Client: The target is a type 1 glutamine amidotransferase from Hyphomicrobiales: MRLGILQTGHAPDELLENFGDYDLLFRRLLGESTFDYVTYPVVDDIFPDSVESADGWLITGSRYSVNDPDPWIGKLIALIRQIKASGRPMVGICFGHQAIAKALGGAVGENPAGWIAGASEYRTPEGAPDRTLLAWHKEQILTLPGEAEIVSGSSACPHAVLRYGDVALTYQAHPEFTADFIRGLVVTRGQSLTDGIKNRASNADDAEIARARTSAEIATFLKFR

The starting minibinder is: MNYREFGFKSEEAYRKAAEAGRRILKEKGVSPEQLKELSENPEMVLVAADYLDNGKFFRRFLQ

A model of the two together, with the target as the first chain:
């Protein structure tokens, strides 16, 4: 199965040597042999020729807001609608989660309490256990699209995991982040965080993160229809 | 560690749940080719089984 990664941002330059860019983080999360990966850095205005260029799509995180006026964001929103119309599955992470919601009629805005960064616990209703994932966001989905179903959330982020039938599965948190990567973000991009938030993010522990479970959810959603 | 992410107390309980999951996938008409691919990844078996069981699969095994 060919998976198109719509890369909506770049990791800090200081982190590229040790961790690679966002597409490589997802290849590690999902496994190098799970898909035939192709990366489209849409943040650099490099887009696929059509929705048929891949069998499924993954939309990464970004420092941008989905509400920013940059032309590539508008192009991405249009592409998301085309992916939906084609029946091909897509997964959105952080910015990608928000971009899919915006494309499908939702609204994105600032978190009422400011930054959410570090280990965050999400409640899963009925049957599945709660999970911890690493968060790094100052915005969230404030108005759900009509087709969205809430899979899990928290009091601070009630729309954290959404499913749109067989069309999309989206996560506000970052299953692709490791504890070392988020510590790198605190150093390189954490200047506006309070000391309490910096400490929480710096104390992330990979043993607490439901990474394998979340990887399996993403891969199953994309591959087994 | 993976079994803890799903709320199981042991690898054995996790593997037994995956065996039950494979039976659900077979009963729900998942192809032999997809079953073979999934059998190498018990995490995907559990996720797929839960989906095909309308979100009720883990309730039976985690109580």
């Amino acid at each position: 199965m060919r998976l198109g990664i719509l890369q909506t941002g770049h990791a800090p330059d200081e982190l590229l040597e040790n961790f690679g860019d966002y597409d490589l983080l997802f290849r590690r999360l999902l496994g190098e042999s799970t898909f035939d990966y192709v990366t489209y850095p849409v943040v650099d205005d490099i887009f696929p020729d059509s929705v048929e260029s891949a069998d499924g799509w993954l939309i990464t995180g970004s420092r941008y807001s989905v509400n920013d006026p940059d032309p590539w964001i508008g192009k991405l929103i249009a592409l998301i609608r085309q992916i939906k119309a084609s029946g091909r599955p897509m997964v959105g992470i952080c910015f990608g989660h928000q971009a899919i919601a915006k494309a499908l009629g939702g609204a994105v805005g600032e978190n009422p309490a400011g930054w959410i960064a570090g280990a965050s616990e999400y409640r899963t209703p009925e049957g599945a256990p709660d999970r911890t994932l690493l968060a790094w966001h100052k915005e969230q989905i404030l108005t759900l699209p009509g087709e969205a179903e809430i899979v899990s959330g928290s009091s601070a982020c009630p729309h954290a995991v959404l499913r749109y039938g067989d069309v999309a599965l989206t996560y506000q948190a970052h299953p692709e982040f490791t504890a070392d990567f988020i510590r790198g973000l605190v150093v390189t991009r954490g200047q506006s965080l309070t000391d309490g938030i910096k400490n929480r993010a710096s104390n992330a522990d990979d043993a607490e993160i439901a990474r394998a479970r979340t990887s399996a959810e993403i891969a199953t959603f994309l591959k087994f229809r | 560690m993976n079994y803890r992410e799903f709320g199981f107390k042991s690898e054995e309980a996790y593997r037994k749940a995956a065996e039950a999951g494979r039976r659900i996938l077979k009963e729900k008409g998942v192809s032999p080719e997809q079953l073979k691919e999934l059998s190498e990844n018990p995490e995907m078996v559990l996720v797929a089984a839960d989906y095909l069981d309308n979100g009720k699969f883990f309730r039976r095994f985690l109580q």

Consultant: All structures and outcomes here are computed predictions, untested by experiment.

Client: Does changing the binder's glutamate 43 to isoleucine and tyrosine 51 to glutamine improve recognition of the target?

Consultant: No, predicted recognition worsens greatly. Originally, Glu43 grazes target Ala216, while Tyr51 rests against target Arg163 and hydrogen-bonds to Asp166. The variant has no reliable placement, and neither replacement can be blamed alone.

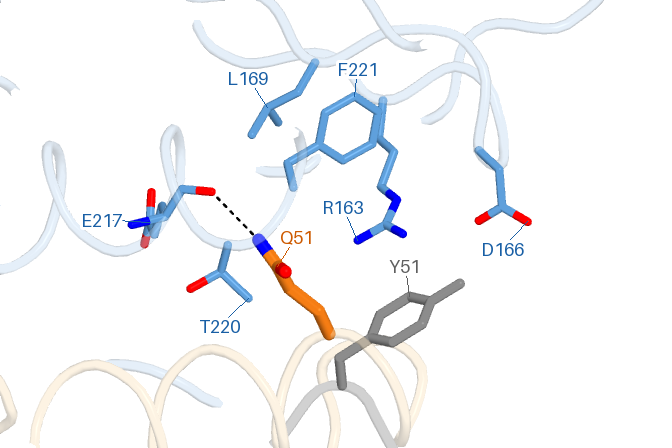
Tyrosine 51 to glutamine, with the old side chain gray, the new orange, and target residues, including Arg163 and Asp166, blue. In every panel, a dashed line is a polar contact in that particular model; some don't hold up in repeat predictions, and the text doesn't count them.

Client: After glutamine 34 to leucine and valine 47 to glutamine, does it bind more or less avidly?

Consultant: Far less avidly, the model suggests, with no dependable complex. Gln34 originally meets target Phe224, and Val47 sits against the target helix at Ala216, Glu217 and Thr220. Burying a polar amide there may be costly.

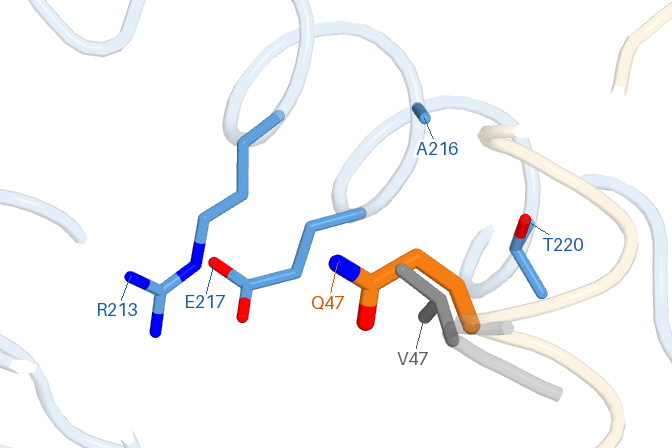
Valine 47 to glutamine, beside target Ala216, Glu217 and Thr220.

Client: Does valine 47 to glutamine with lysine replacing arginine 59 weaken or strengthen binding?

Consultant: It sharply weakens predicted binding. Gln47 keeps valine's neighbours and adds a hydrogen bond to target Arg213's backbone. Lys59 retains the salt bridge to target Glu126 but loses Gly127. These modest changes hardly explain the drop.

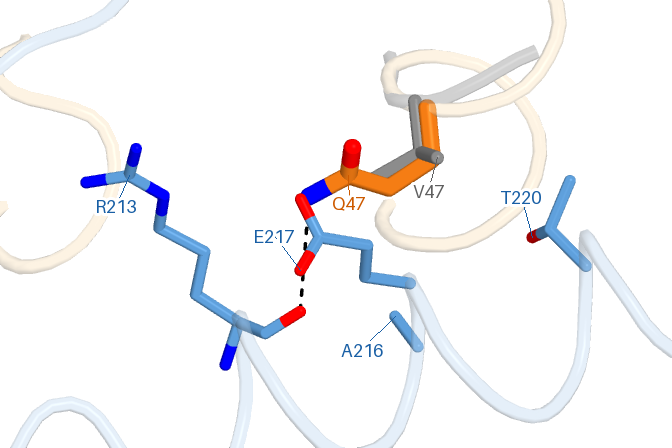
Valine 47 to glutamine, with target Arg213, Ala216, Glu217 and Thr220.

Client: In the model, do tyrosine 51 to arginine and phenylalanine 58 to leucine tighten or loosen the complex?

Consultant: They tighten the modelled complex, making this variant the incumbent, the best so far and the base for further replacements. Despite lying near target Arg163's like charge, Arg51 turns the hydrogen bond with target Asp166 into a salt bridge and hydrogen-bonds to Phe224's backbone. Leu58 gives up phenylalanine's contact with target Ala128. Either replacement could be responsible.

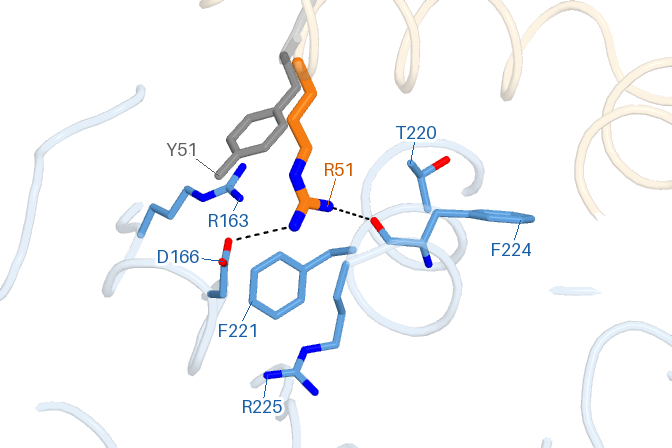
Tyrosine 51 to arginine, with target Arg163, Asp166 and Phe224.

Client: Suppose someone changes glycine 7 to phenylalanine and methionine 44 to glutamine. Is that an upgrade?

Consultant: No, a large predicted downgrade, without a trustworthy placement. The incumbent's Gly7 skims target Pro129, and its Met44 covers target Ala216, Ala219 and Phe224. Glutamine may suit that nonpolar patch poorly, or phenylalanine may strain the binder's loop.

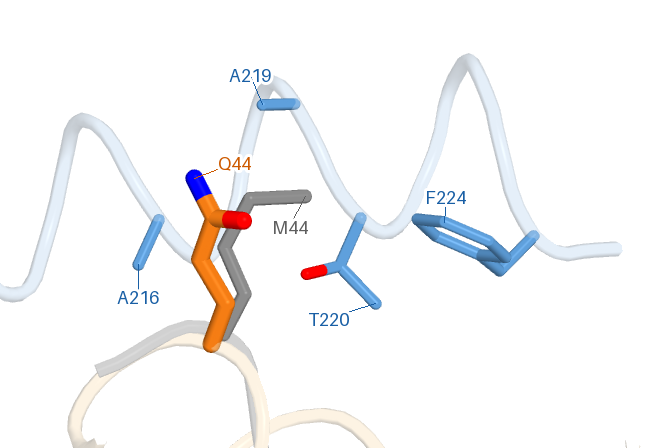
Methionine 44 to glutamine, overlaid on the earlier pose, with target Ala216, Ala219 and Phe224.

Client: Is binding lost with asparagine 2 to valine?

Consultant: No, predicted binding is gained, and Val2 joins the incumbent. Asparagine only brushes target Ala212, whereas valine settles against it, probably because a nonpolar side chain better matches alanine's methyl group.

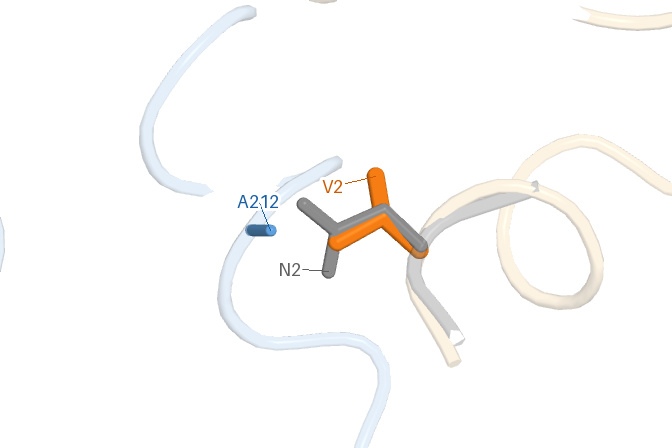
Asparagine 2 to valine, beside target Ala212.

Client: Do glutamate 5 to tryptophan and phenylalanine 6 to tryptophan improve recognition?

Consultant: No, predicted recognition worsens greatly, leaving the complex uncertain. The incumbent's Glu5 hydrogen-bonds to the target backbone at Arg211, Ala212 and Arg213, and its Phe6 leans on that last arginine. Tryptophan lacks the carboxylate that accepts those bonds.

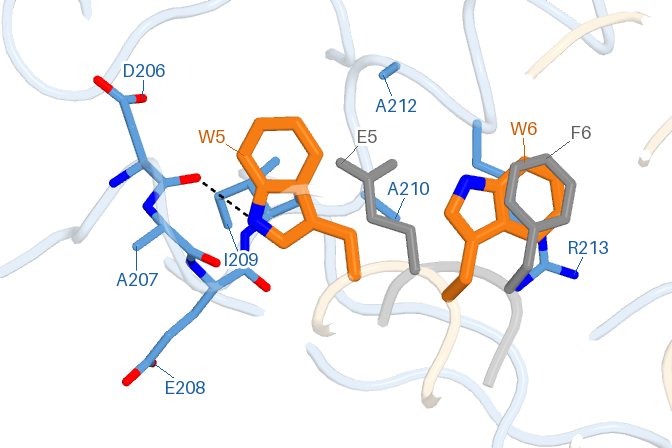
Glutamate 5 and phenylalanine 6 to tryptophan, with target Ala210, Ala212 and Arg213.

Client: After glutamine 34 to glutamate and glutamate 43 to alanine, is binding more or less avid?

Consultant: More avid, by prediction, and both enter the incumbent. Glu34 still meets target Phe224; Ala43 grazes target Ala216 but no longer Ala212. The contacts don't explain the gain, though relocating a negative charge might contribute.

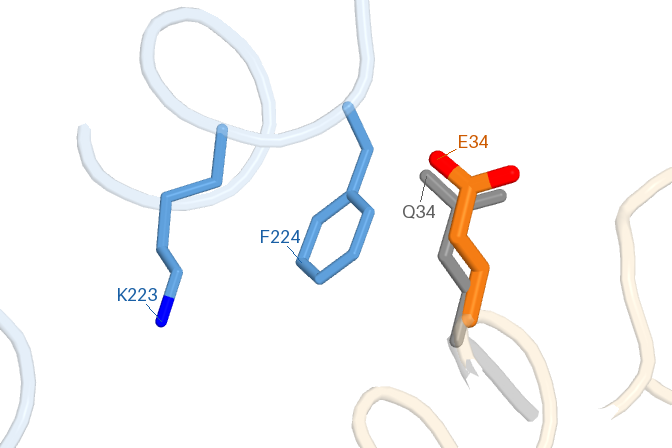
Glutamine 34 to glutamate, with target Lys223 and Phe224.

Client: Do valine 47 to glutamine and arginine 51 to proline weaken or strengthen binding?

Consultant: They weaken it severely in the model. Gln47 keeps valine's contacts, but Pro51 loses target Arg163, by now Arg51's only steady partner, and binder Leu62 leaves target Pro129. Proline may distort the helix, although every variant carrying Gln47 fares badly.

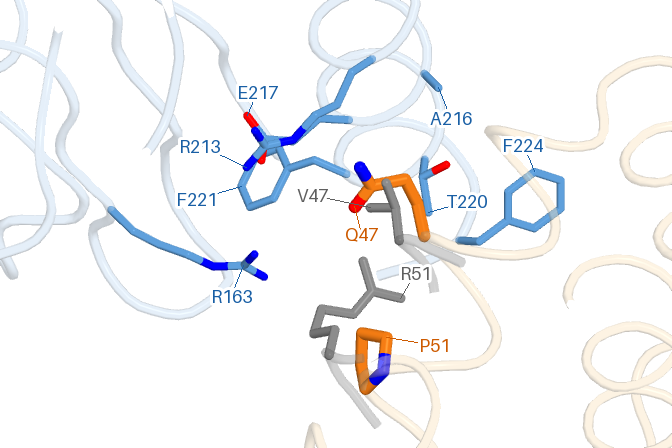
Valine 47 to glutamine and arginine 51 to proline, with target Arg163, Ala216 and Thr220.

Client: Do leucine 38 to phenylalanine and arginine 51 to phenylalanine tighten or loosen the modelled complex?

Consultant: They loosen it in the prediction. The rings keep their respective target partners, Phe224 and Arg163, but binder Glu37 and Met44 lose contact with Phe224. Perhaps the bulkier Phe38 crowds them out.

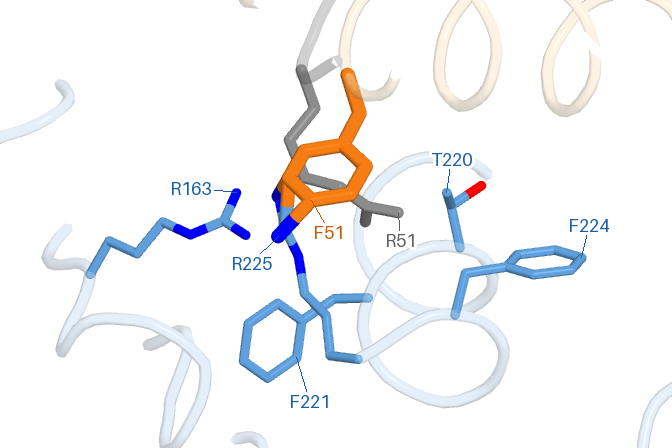
Arginine 51 to phenylalanine, with target Arg163, Thr220 and Phe224.

Client: Would leucine 38 to valine with alanine 43 to phenylalanine be an upgrade?

Consultant: No, a steep computed downgrade, with no credible docking. Valine may fall short of target Phe224, which Leu38 reaches, while phenylalanine may not fit where Ala43 skims target Ala216.

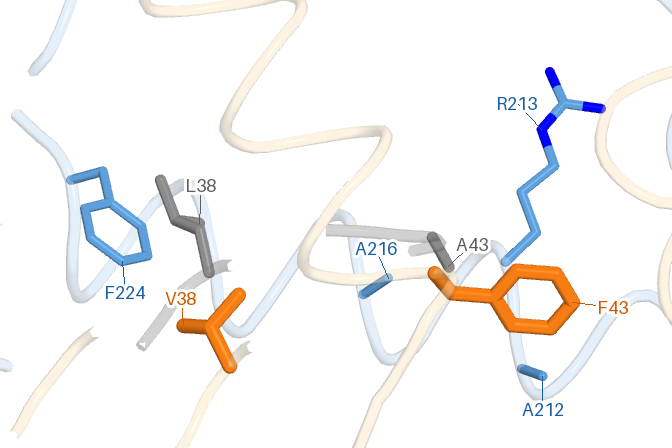
Leucine 38 to valine and alanine 43 to phenylalanine, with target Ala216 and Phe224.

Client: Is binding lost with glutamate 5 to aspartate and methionine 44 to glutamate?

Consultant: Yes, predicted binding declines sharply. The shorter Asp5 misses target Arg211's backbone. Glu44 abandons target Ala219 and Phe224 and takes over binder Glu37's salt bridge to target Lys223. Binder Val30, Ala48 and Leu52 replace Glu37 against target Phe224, apparently without compensating.

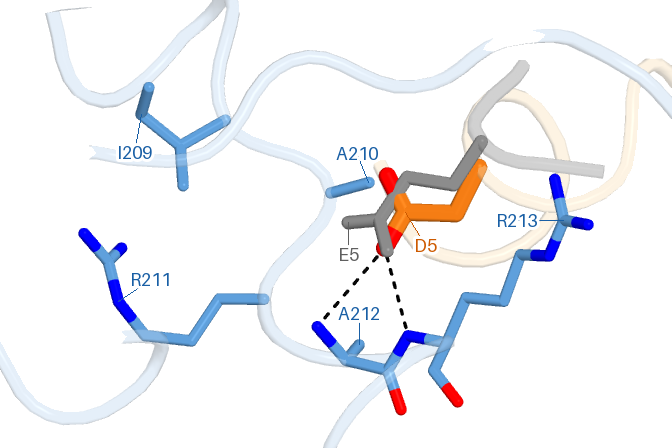
Glutamate 5 to aspartate, with target Arg211, Ala212 and Arg213.

Client: Does valine 2 to glycine improve recognition?

Consultant: No, predicted recognition is far worse. Without a side chain, the contact with target Ala212 disappears, and glycine's flexibility may also fray the binder's first helix.

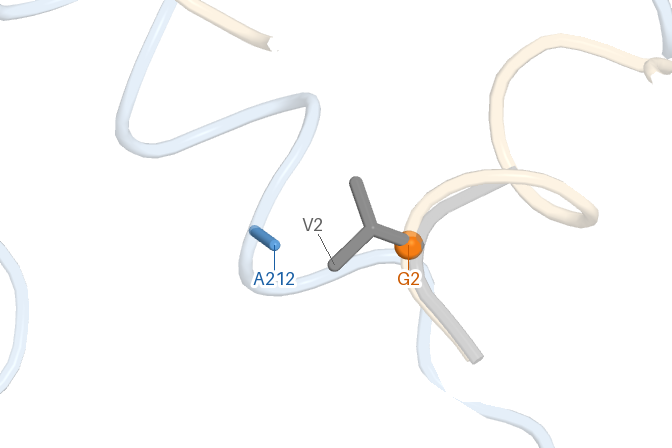
Valine 2 to glycine, beside target Ala212.

Client: After glutamate 37 to alanine, is binding more or less avid?

Consultant: Apparently neither; predicted binding looks about the same, so the incumbent stays. Ala37 loses the salt bridge to target Lys223 and the contact with Phe224. Other contacts come and go, with binder Val30 and Ala48 reaching that ring, which may offset the loss.

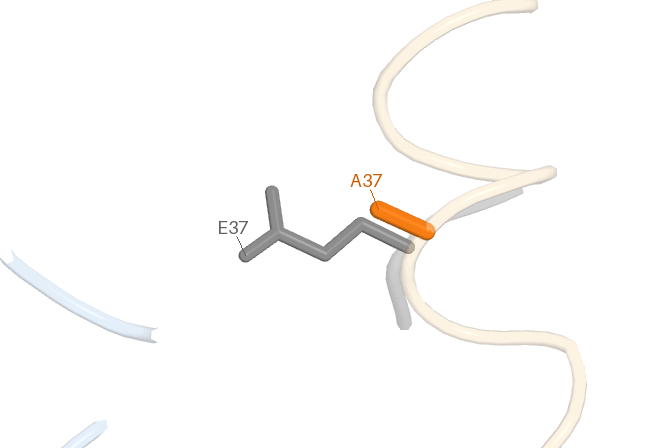
Glutamate 37 to alanine, with the old binder overlaid on the new pose and no target residue near enough to draw.

Client: Do glycine 7 to alanine and glutamate 37 to leucine weaken or strengthen binding?

Consultant: They weaken predicted binding, although binder Ala7 now rests on target Pro129 and binder Arg59 on target Gly127. Leu37 keeps target Phe224 but loses the salt bridge. Since Ala37 tolerates that loss, leucine itself or the removal of the loop's glycine may be the problem.

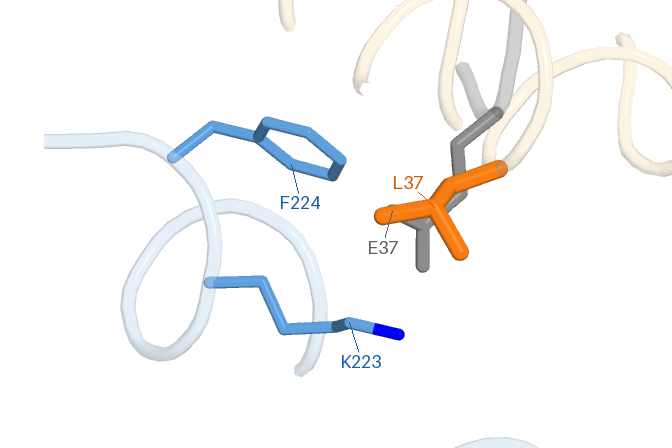
Glutamate 37 to leucine, with target Lys223 and Phe224.

Client: Do glutamate 5 to tyrosine and phenylalanine 6 to aspartate tighten or loosen the complex?

Consultant: They greatly loosen the modelled complex, and no convincing arrangement emerges. Both the carboxylate that grips the target backbone and the ring against target Arg213 are gone.

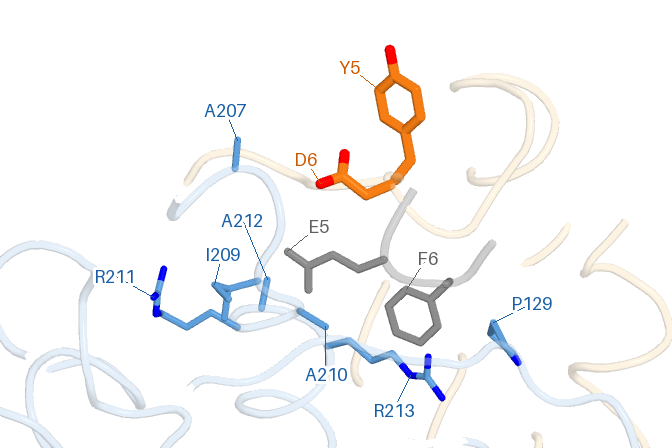
Glutamate 5 to tyrosine and phenylalanine 6 to aspartate, overlaid on the earlier pose, with target Arg211, Ala212 and Arg213.

Client: Would glutamate 5 to tryptophan alone be an upgrade?

Consultant: No, a large predicted downgrade. Even with Phe6 intact, the binder has no reliable placement. This isolates position 5, where lost hydrogen bonds to the target backbone, added bulk, or both are the likely cause.

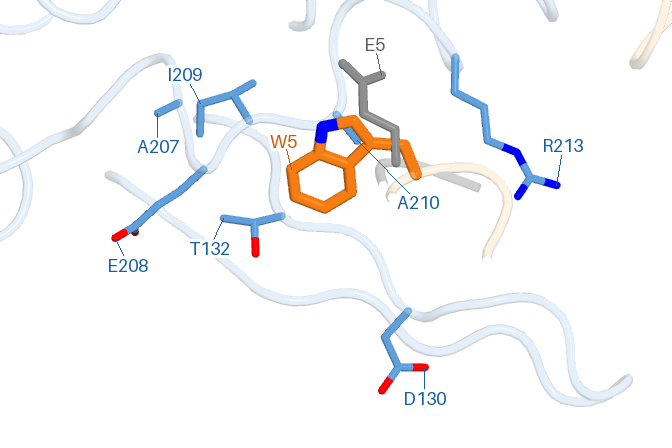
Glutamate 5 to tryptophan, with target Ile209, Ala210 and Arg213.

Client: Is binding lost with glutamate 5 to aspartate and phenylalanine 6 to valine?

Consultant: Yes, computed binding declines steeply. Asp5 still bonds to the target backbone at Arg211 and Ala212 but loses Arg213, which binder Val6 scarcely reaches. Binder Arg59 gains target Gly127, yet the shorter pair seems unable to hold this site.

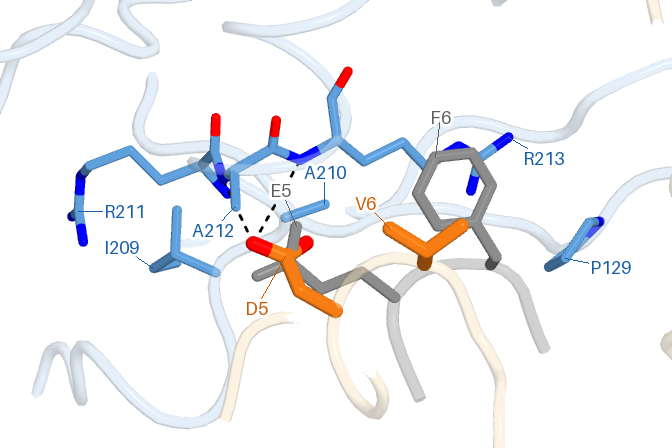
Glutamate 5 to aspartate and phenylalanine 6 to valine, with target Arg211, Ala212 and Arg213.

Client: Which design is best overall?

Consultant: The incumbent carrying Val2, Glu34, Ala43, Arg51 and Leu58 is predicted to be far better than the start, with a confidently modelled interface: MVYREFGFKSEEAYRKAAEAGRRILKEKGVSPEELKELSENPAMVLVAADRLDNGKFLRRFLQ

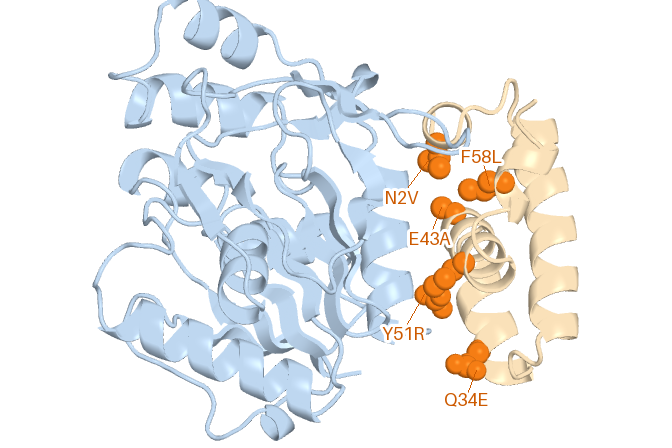
The whole final complex, with the target pale blue, the binder pale orange, and side chains differing from the start as orange spheres.

Client: What does this target want from a binder?

Consultant: The predictions most clearly favor glutamate at binder position 5, long enough to hydrogen-bond along the target backbone from Arg211 to Arg213, and a small hydrophobe such as valine at position 2, against target Ala212.

Paired replacements give less certain support to nonpolar packing elsewhere: binder Phe6 on target Arg213, binder Leu38 on target Phe224, and binder Met44 and Val47 along the target helix around Ala216. They also favor binder Glu34 with a small Ala43, and Arg51 with Leu58. Binder Arg59 and Leu62 meet the target loop at Glu126 and Pro129, though neither is tested alone, while binder Glu37's salt bridge appears dispensable.

The predictions argue against aromatic or shortened side chains at binder position 5, glycine at 2 and, more tentatively, polar groups at 44 or 47, replacing Gly7, bulk at 43 and proline at 51. An added hydrogen bond or salt bridge does not by itself signal a better design.